# Reshaping a nanobody against ribosomal protein bS20

The surface this nanobody covers is mostly helical and rich in positive charge. It belongs to small ribosomal subunit protein bS20 from Myxococcia, and its arginines and lysines lie among hydrophobic side chains and a short stretch of loop.

Target sequence: MATHKQALKRHRQSVGRAERNNYYKATMRTYIKAARLDLANGDKDAAGESVARVSRYLDRVASRGVIPKLRASRVKSRLNKALAAL

Starting nanobody: QVQLVESGGGSVQAGGSLRLSCAASGQAYFLEAIGWFRQAPGKEREGVAALFTGDGSTYYADSVKGRFTVSLDNAKNTVYLQMNSLKPEDTALYYCAADEVGFDDTLDPSNYDYWGQGTQVTVSA

Computed backbone of the complex, before any changes:
Amino acid sequence: MATHKQALKRHRQSVGRAERNNYYKATMRTYIKAARLDLANGDKDAAGESVARVSRYLDRVASRGVIPKLRASRVKSRLNKALAAL
Amino acid sequence: QVQLVESGGGSVQAGGSLRLSCAASGQAYFLEAIGWFRQAPGKEREGVAALFTGDGSTYYADSVKGRFTVSLDNAKNTVYLQMNSLKPEDTALYYCAADEVGFDDTLDPSNYDYWGQGTQVTVSA
């Protein structure tokens, strides 16, 4: 009985983690697309805000293990480099 | 924007080799993941191989391990798929895909934002 309850708990946790990771992925994609659009338009003020939003969100999802920290750092670095070139 | 153009497809007999190219135009330096996908008639699109540009890590579908090699030439902004020991079941339209974030499920097509038009590979028995 303890093994059965533990298996049910692990299943619920794995389903919840997968749904949460999908939410983080979808939100990240939305934010990055918005930032890349602002950068392409050359709108320094809008791009500054959207890159900052992506940067904060990358830190959050990396801290939750959704993506590796080094990958988050590379994405932030590329976005900030593009922002600086405007 | 980034545009991806595949080339190198064609017809070959079983046991043969082909090398596909995916040339990225525009500002490709921000892409973290590049993957190869394929779709045979009547089947769902499936991941074949993928590469992370940051650390050079590569990933392969079990059906192509040992036969296919993905590689990156940063100087040309081009990713290659070397396909050896081709089989008739490798016949498909091959797509190059890329993404800025590089999510860990690297062979999942939903994790890729940028897509090429595809290049046909046909392997005769």
């Amino acid at each position: 009985m303890a093994t059965h309850k533990q298996a049910l708990k692990r299943h619920r946790q794995s389903v919840g983690r997968a749904e949460r990771n999908n939410y983080y992925k979808a939100t990240m994609r939305t934010y990055i697309k918005a930032a890349r659009l602002d950068l392409a338009n050359g709108d320094k003020d809008a791009a500054g805000e959207s890159v900052a939003r992506v940067s904060r969100y990358l830190d959050r999802v990396a801290s939750r293990g959704v993506i590796p920290k080094l990958r988050a750092s590379r994405v932030k670095s590329r976005l900030n480099k593009a922002l600086a070139a405007l | 924007q980034v545009q991806l153009v595949e080339s190198g497809g064609g017809s070959v007999q079983a046991g043969g080799s082909l090398r596909l190219s995916c040339a990225a135009s525009g500002q490709a330096y921000f892409l973290e993941a590049i993957g190869w996908f394929r779709q045979a008639p009547g089947k769902e699109r499936e991941g074949v191989a993928a590469l992370f540009t940051g650390d050079g890590s590569t990933y392969y579908a079990d059906s192509v391990k040992g036969r296919f090699t993905v590689s990156l030439d940063n100087a040309k902004n081009t990713v290659y798929l070397q396909m050896n020991s081709l089989k008739p079941e490798d016949t498909a339209l091959y797509y190059c895909a890329a993404d800025e974030v590089g999510f860990d499920d690297t062979l999942d097509p939903s994790n890729y934002d940028y897509w090429g038009q595809g290049t046909q590979v046909t392997v005769s028995a």

Every structure and outcome here comes from computation, and none from measurement. Residues are numbered sequentially along each chain, without an antibody numbering scheme.

At the start, the binder's CDR1 loop sets F30 against target R36 and pairs E32 with target R71, R74 and R78. In CDR2, F52 rests on target R71. CDR3 lays V101 and F103 against target I67, while its acidic residues form salt bridges with target R29, K33, R36 and R71. Each mutant is made from the baseline, meaning the best design so far, and is compared with it.

## CDR3 and the target's basic side chains

Binding after D105→E is predicted to be about the same. Binder D105 has no lasting contact with the target, whereas the longer glutamate reaches target K25 and forms a salt bridge. That gain may be offset by the cost of desolvating and ordering flexible charged side chains. The swap is not kept.

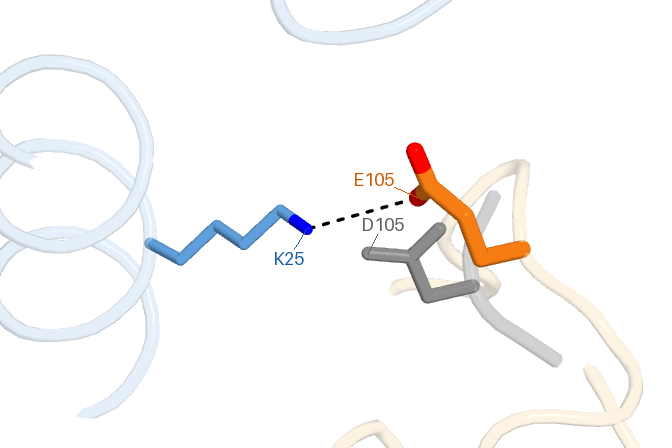
D105→E near target K25, with the old side chain in gray, the new one in orange and the target in blue. These views use one predicted model apiece and draw its polar contacts as dashes; only those that persist from model to model count as bonds in the text.

The D100-containing combination E100→D + F103→Y + D113→E seems to help in the prediction, and becomes the baseline. The shorter D100 retains the packing against target I32 and the salt bridge to target R36. Y103 stays against target K25 and I67 but leaves target M28, and E113 holds target R29 while losing the bridge to target K33.

Elsewhere, binder Q27 gains packing and hydrogen bonds with target R36, and binder D99 and N111 let go of target R29. These conservative swaps may work by adjusting how the loops sit, but none can be credited alone.

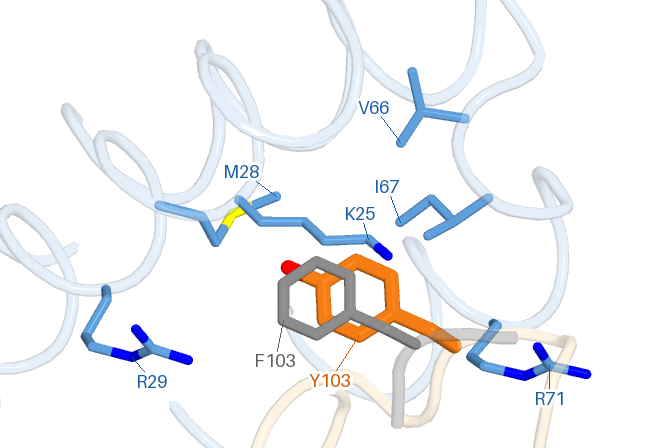
F103→Y among target K25, M28, R29, V66, I67 and R71.

The A28→T + Y29→S + Y103→F mutant is predicted to engage the target far less strongly than the baseline does. Beforehand, binder A28 has no regular partner, Y29 lies against target A82, and Y103 meets target K25 and I67. Afterward, the binder cannot be placed reliably, so no new contacts explain the loss. With CDR1 changing too, this rejected mutant does not show that tyrosine beats phenylalanine at position 103.

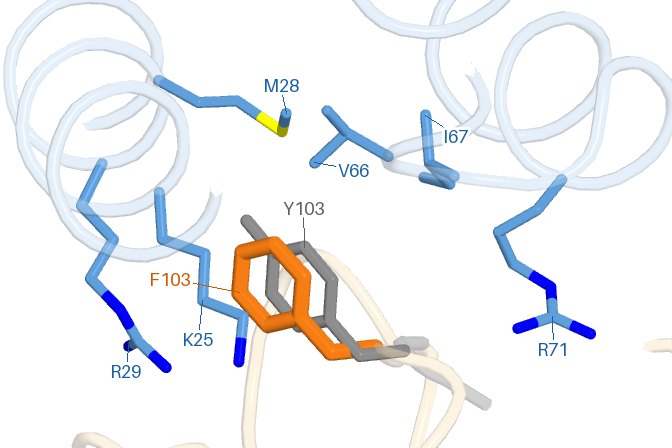
Y103→F with target K25, M28, R29, V66, I67 and R71.

For G102→E, the computed verdict on binding is strongly unfavorable. Binder G102 hydrogen-bonds to target R71 through its backbone. A glutamate beside an arginine looks attractive, yet the mutant has no dependable bound arrangement. The position may need glycine's small size or backbone freedom more than a complementary charge.

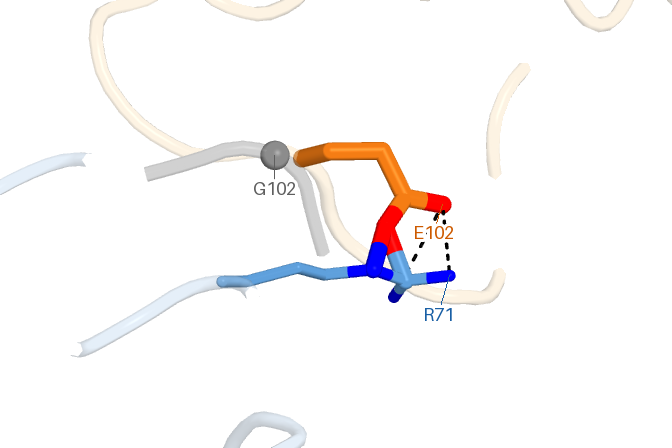
G102→E beside target R71.

Binding after G102→W is predicted to be much weaker. Tryptophan can stack against arginine, but the model gives no trustworthy placement to compare with glycine's backbone bond to target R71. Crowding is a plausible cause, and G102 stays.

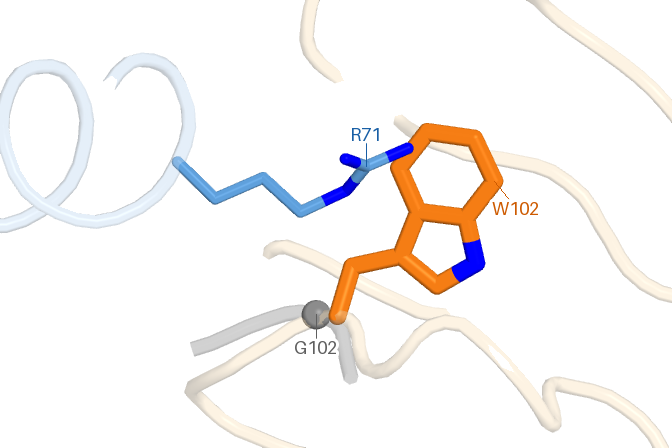
G102→W beside target R71.

## The loops around target R36 and R78

The L31→A + D55→I + Y114→R change appears to hurt predicted binding badly and is dropped. Binder L31 only grazes target R36 and R78, while A31 makes a backbone hydrogen bond to the latter. Position 55 remains at the fringe of target R74. Binder Y114 both packs against and hydrogen-bonds to target R36; R114 keeps the packing but puts a positive charge next to it.

Binder Q27 also loses its hold on target R36, although Y29 gains packing with target R78 and D100 with target R36. Charge repulsion is a reasonable suspect, but its effect is not isolated.

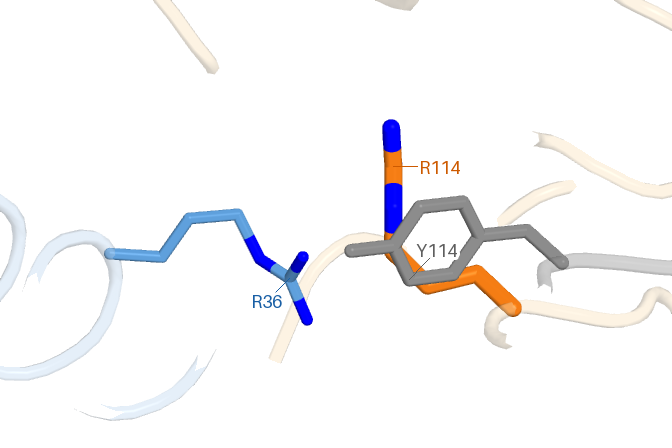
Y114→R next to target R36.

The L31→E mutant is expected to engage the target less strongly than the baseline does. Like leucine, the glutamate merely skirts target R36 and R78, forming no salt bridge. Binder E32 gains packing with target R74, but Q27 loses its packing with target R36 and D104 with target P68. An acid apparently needs more than nearby arginines to be useful, and L31 is retained.

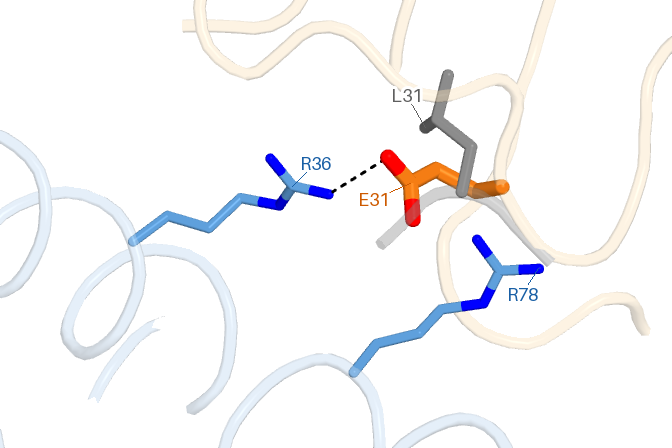
L31→E with target R36 and R78.

Looking at Y29→E, the predicted binding verdict is favorable, and this mutant becomes the baseline. The tyrosine's packing against target A82 disappears, and the glutamate only brushes target R78. The new bonds come from its neighbors, as the backbone of binder G26 reaches target R36 and that of L31 reaches target R78. The swap may let CDR1 settle better while adding negative charge near a positive surface.

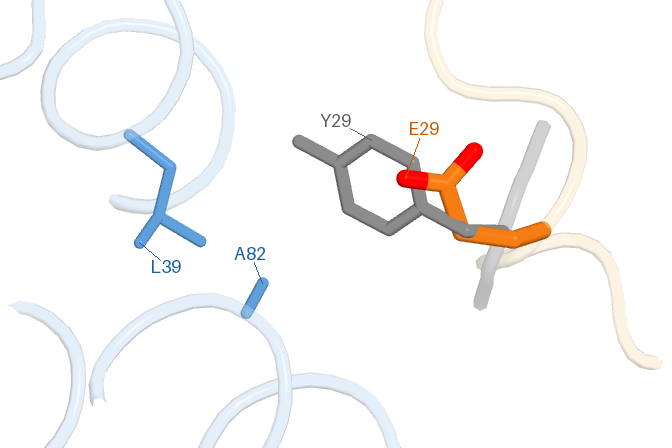
Y29→E near target L39 and A82.

In the model, the G26→S change seems to do considerable harm. Glycine's backbone hydrogen bond to target R36 is lost, serine finds no stable partner, and binder F30 comes away from target L79. Glycine can adopt backbone angles that are costly for other residues, so even a small side chain may reshape this loop. The baseline keeps G26.

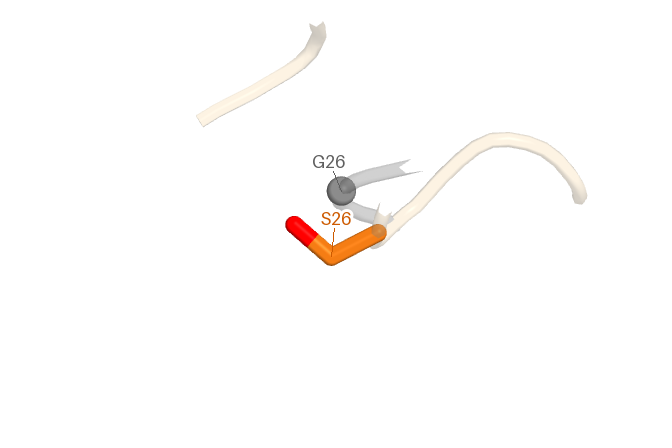
G26→S, with no target residue close enough to be drawn.

## The middle of CDR3, from target I32 to R71

Made on the baseline that now carries E29, the G102→W mutant is predicted to engage the target far less strongly. This time its contacts can be read: W102 keeps the backbone bond to target R71 and packs against that residue. However, binder E32 loses its salt bridge and packing there, and F52 loses its packing too.

Gains between binder F52 and target R74, D99 and target R29, and Y103 and target M28 do not compensate. Tryptophan seems to displace the arginine's existing partners, and is again rejected.

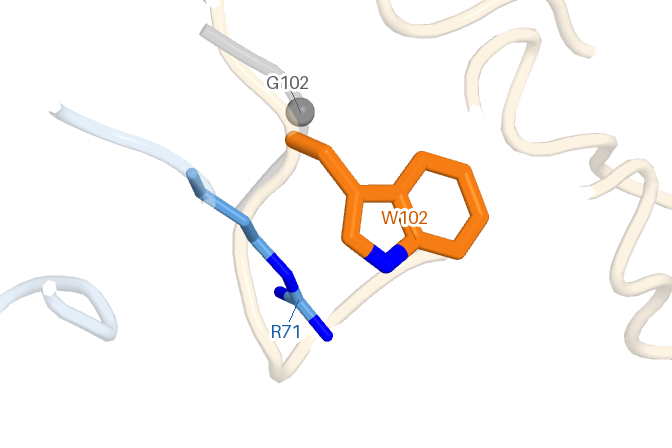
G102→W and target R71.

For Y103→L, the computed verdict is heavily against the swap. Tyrosine spans target K25 and I67, whereas leucine keeps only K25. A new backbone hydrogen bond from binder E29 to target R78 does not rescue the mutant. Hydrophobic character alone seems insufficient here, perhaps because leucine lacks the ring's reach and flat face.

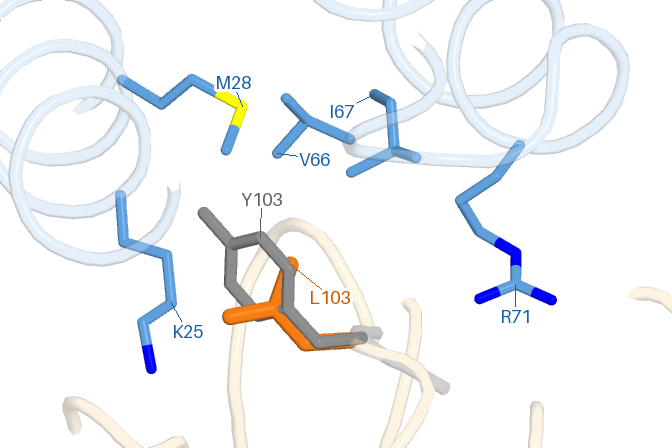
Y103→L among target K25, M28, V66, I67 and R71.

Binding after D100→T is predicted to be far weaker. Aspartate lies against target I32 and forms a salt bridge with target R36, while neutral threonine simply leans on that arginine. The backbone bonds from binder G26 and Q27 to target R36 also go, along with the bridge from E32 to target R71.

Binder Q27 gains a different hydrogen bond to target R36, E32 meets target V75, and D99 pairs with target R29, but these are not enough. The aspartate, which stays, may hold target R36 where CDR1 can use it.

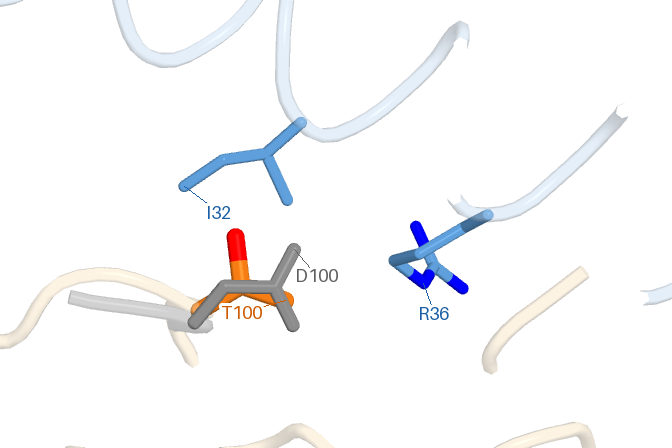
D100→T beside target I32 and R36.

## CDR2 and the aromatic residues of CDR3

The G54→S + Y112→N + Y114→F change looks very damaging in the prediction and is discarded. Locally it appears promising. Binder G54 scarcely reaches target R74 and R78, while S54 packs against and hydrogen-bonds to target R74. F114 sits more closely on target R36 than tyrosine does, and position 112 stays marginal to target R29.

Binder E32 also gains packing with target R78. Yet the backbone bonds from G26 to target R36 and from L31 to target R78 vanish, as does the bridge from D104 to target R71. These losses may outweigh the gains, though no single swap can be blamed.

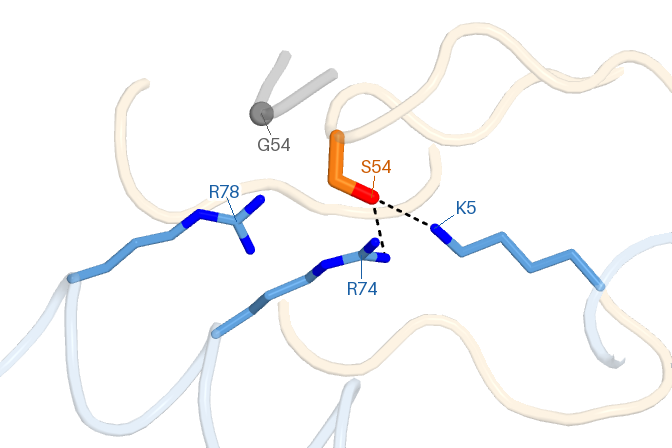
G54→S with target K5, R74 and R78.

The Y103→I change also seems to hurt predicted binding severely. Isoleucine keeps target K25 but trades target I67 for M28, and neighboring binder D104 loses both its packing with target P68 and its bridge to target R71. New links from binder D99 and N111 to target R29, and from the V101 backbone to target R71, fall short. Leucine and isoleucine both miss target I67, which supports a role for the ring, and Y103 remains.

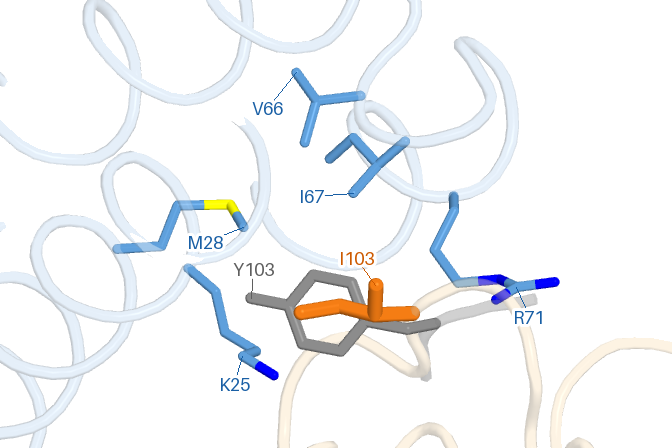
Y103→I among target K25, M28, V66, I67 and R71.

The Y114→M mutant is modelled as engaging the target less strongly than the baseline does, so it is set aside. In this baseline, tyrosine makes only glancing contact with target R36, and methionine has no persistent contact at all. Binder Q27 gains a hydrogen bond to that arginine, but G26 and L31 lose their backbone bonds to target R36 and R78, respectively. The tyrosine may support CDR1 indirectly.

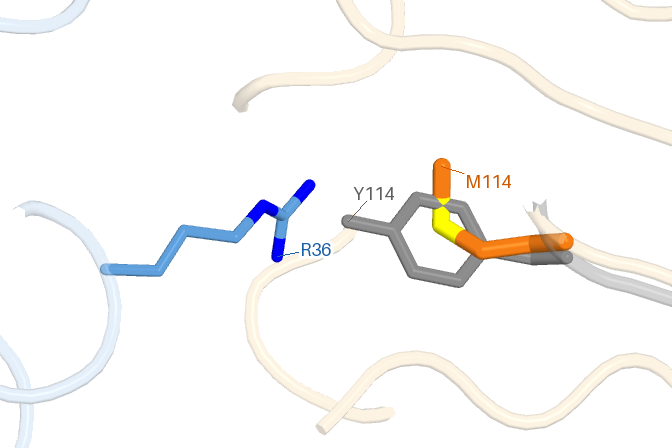
Y114→M near target R36.

Looking at F52→L + S110→G + Y112→W, the predicted verdict is unfavorable, and the baseline stands. Binder F52 rests on target R71, which leucine hardly reaches. G110 preserves serine's backbone hydrogen bond to target R29, and W112 is as peripheral to that arginine as tyrosine is. Losing the ring at position 52 could explain the decline, but so could extra flexibility from glycine or the bulk of tryptophan.

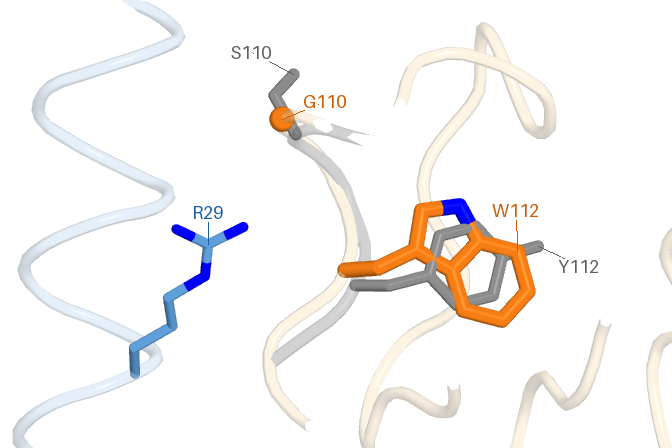
S110→G + Y112→W near target R29.

## The CDR3 backbone at target R71

Binding after G102→R is expected to be much weaker. The baseline's backbone bond to target R71 gives way to a complex too uncertain to interpret. Repulsion between arginines may contribute, but glutamate also fares badly here, so size or backbone shape is the likelier shared cause. The swap is rejected.

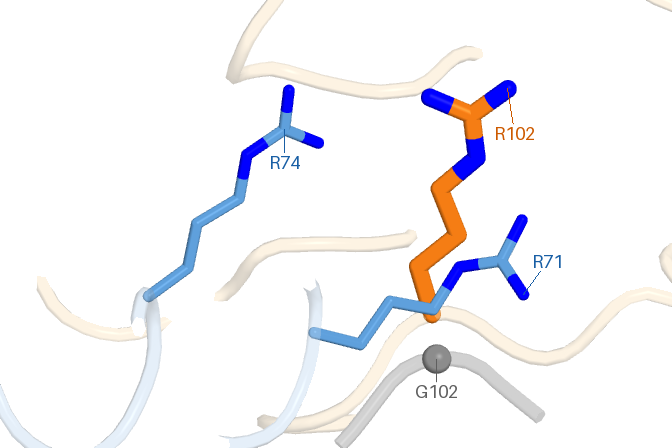
G102→R with target R71 and R74.

The G102→Q change seems to hurt greatly in the calculation and is not carried forward. Glutamine retains the backbone bond to target R71 and adds packing there, while binder E32 and F52 lose their contacts with that arginine. New packing from E32 to target R78 and a bridge from D99 to target R29 do not make up for this. As with tryptophan, the added side chain appears to compete with the binder's own residues.

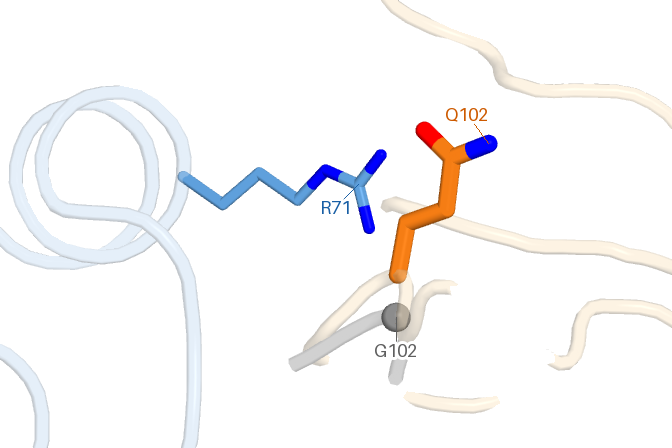
G102→Q beside target R71.

## The interface as a whole

The best design carries Y29→E + E100→D + F103→Y + D113→E. It is predicted to bind far better than the starting nanobody, with moderate confidence in the modelled interface.

Final sequence: QVQLVESGGGSVQAGGSLRLSCAASGQAEFLEAIGWFRQAPGKEREGVAALFTGDGSTYYADSVKGRFTVSLDNAKNTVYLQMNSLKPEDTALYYCAADDVGYDDTLDPSNYEYWGQGTQVTVSA

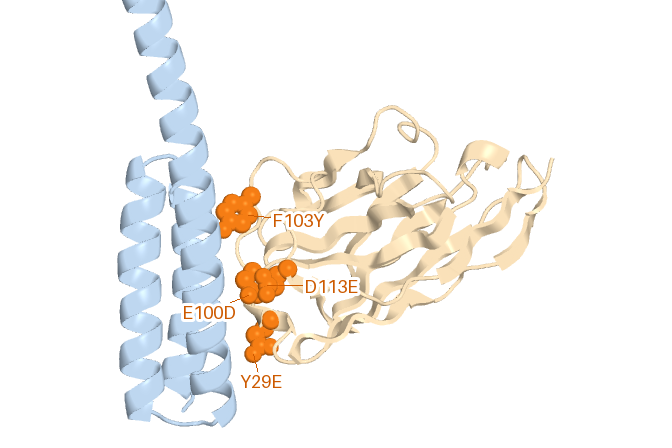
The final complex, with the target in pale blue, the binder in pale orange and the side chains that differ from the start as orange spheres.

The predictions favor acidic side chains placed where they can pair with this target's positive charges. Binder E32 pairs with target R71, R74 and R78, D100 with target R36, and D104 with target R71. Binder E113 reaches both target R29 and K33 in the final model. Glutamate is also preferred to tyrosine at binder position 29, even without a salt bridge.

For packing, the favored design has an aromatic ring at position 103 across target K25 and I67, with V101 also against the latter. Binder F52 covers target R71, and F30 lies among target R36, L39, R78, L79 and A82. The predictions also favor glycine at binder positions 26 and 102, whose backbones bond to target R36 and R71, and keeping L31 and Y114.

They weigh against long or bulky side chains at binder position 102, branched aliphatic ones at 103, removing the charge at 100 and, more tentatively, adding positive charge beside target R36. Above all, they favor preserving the shared contacts around target R36, R71 and R78 over adding a new contact that disturbs them.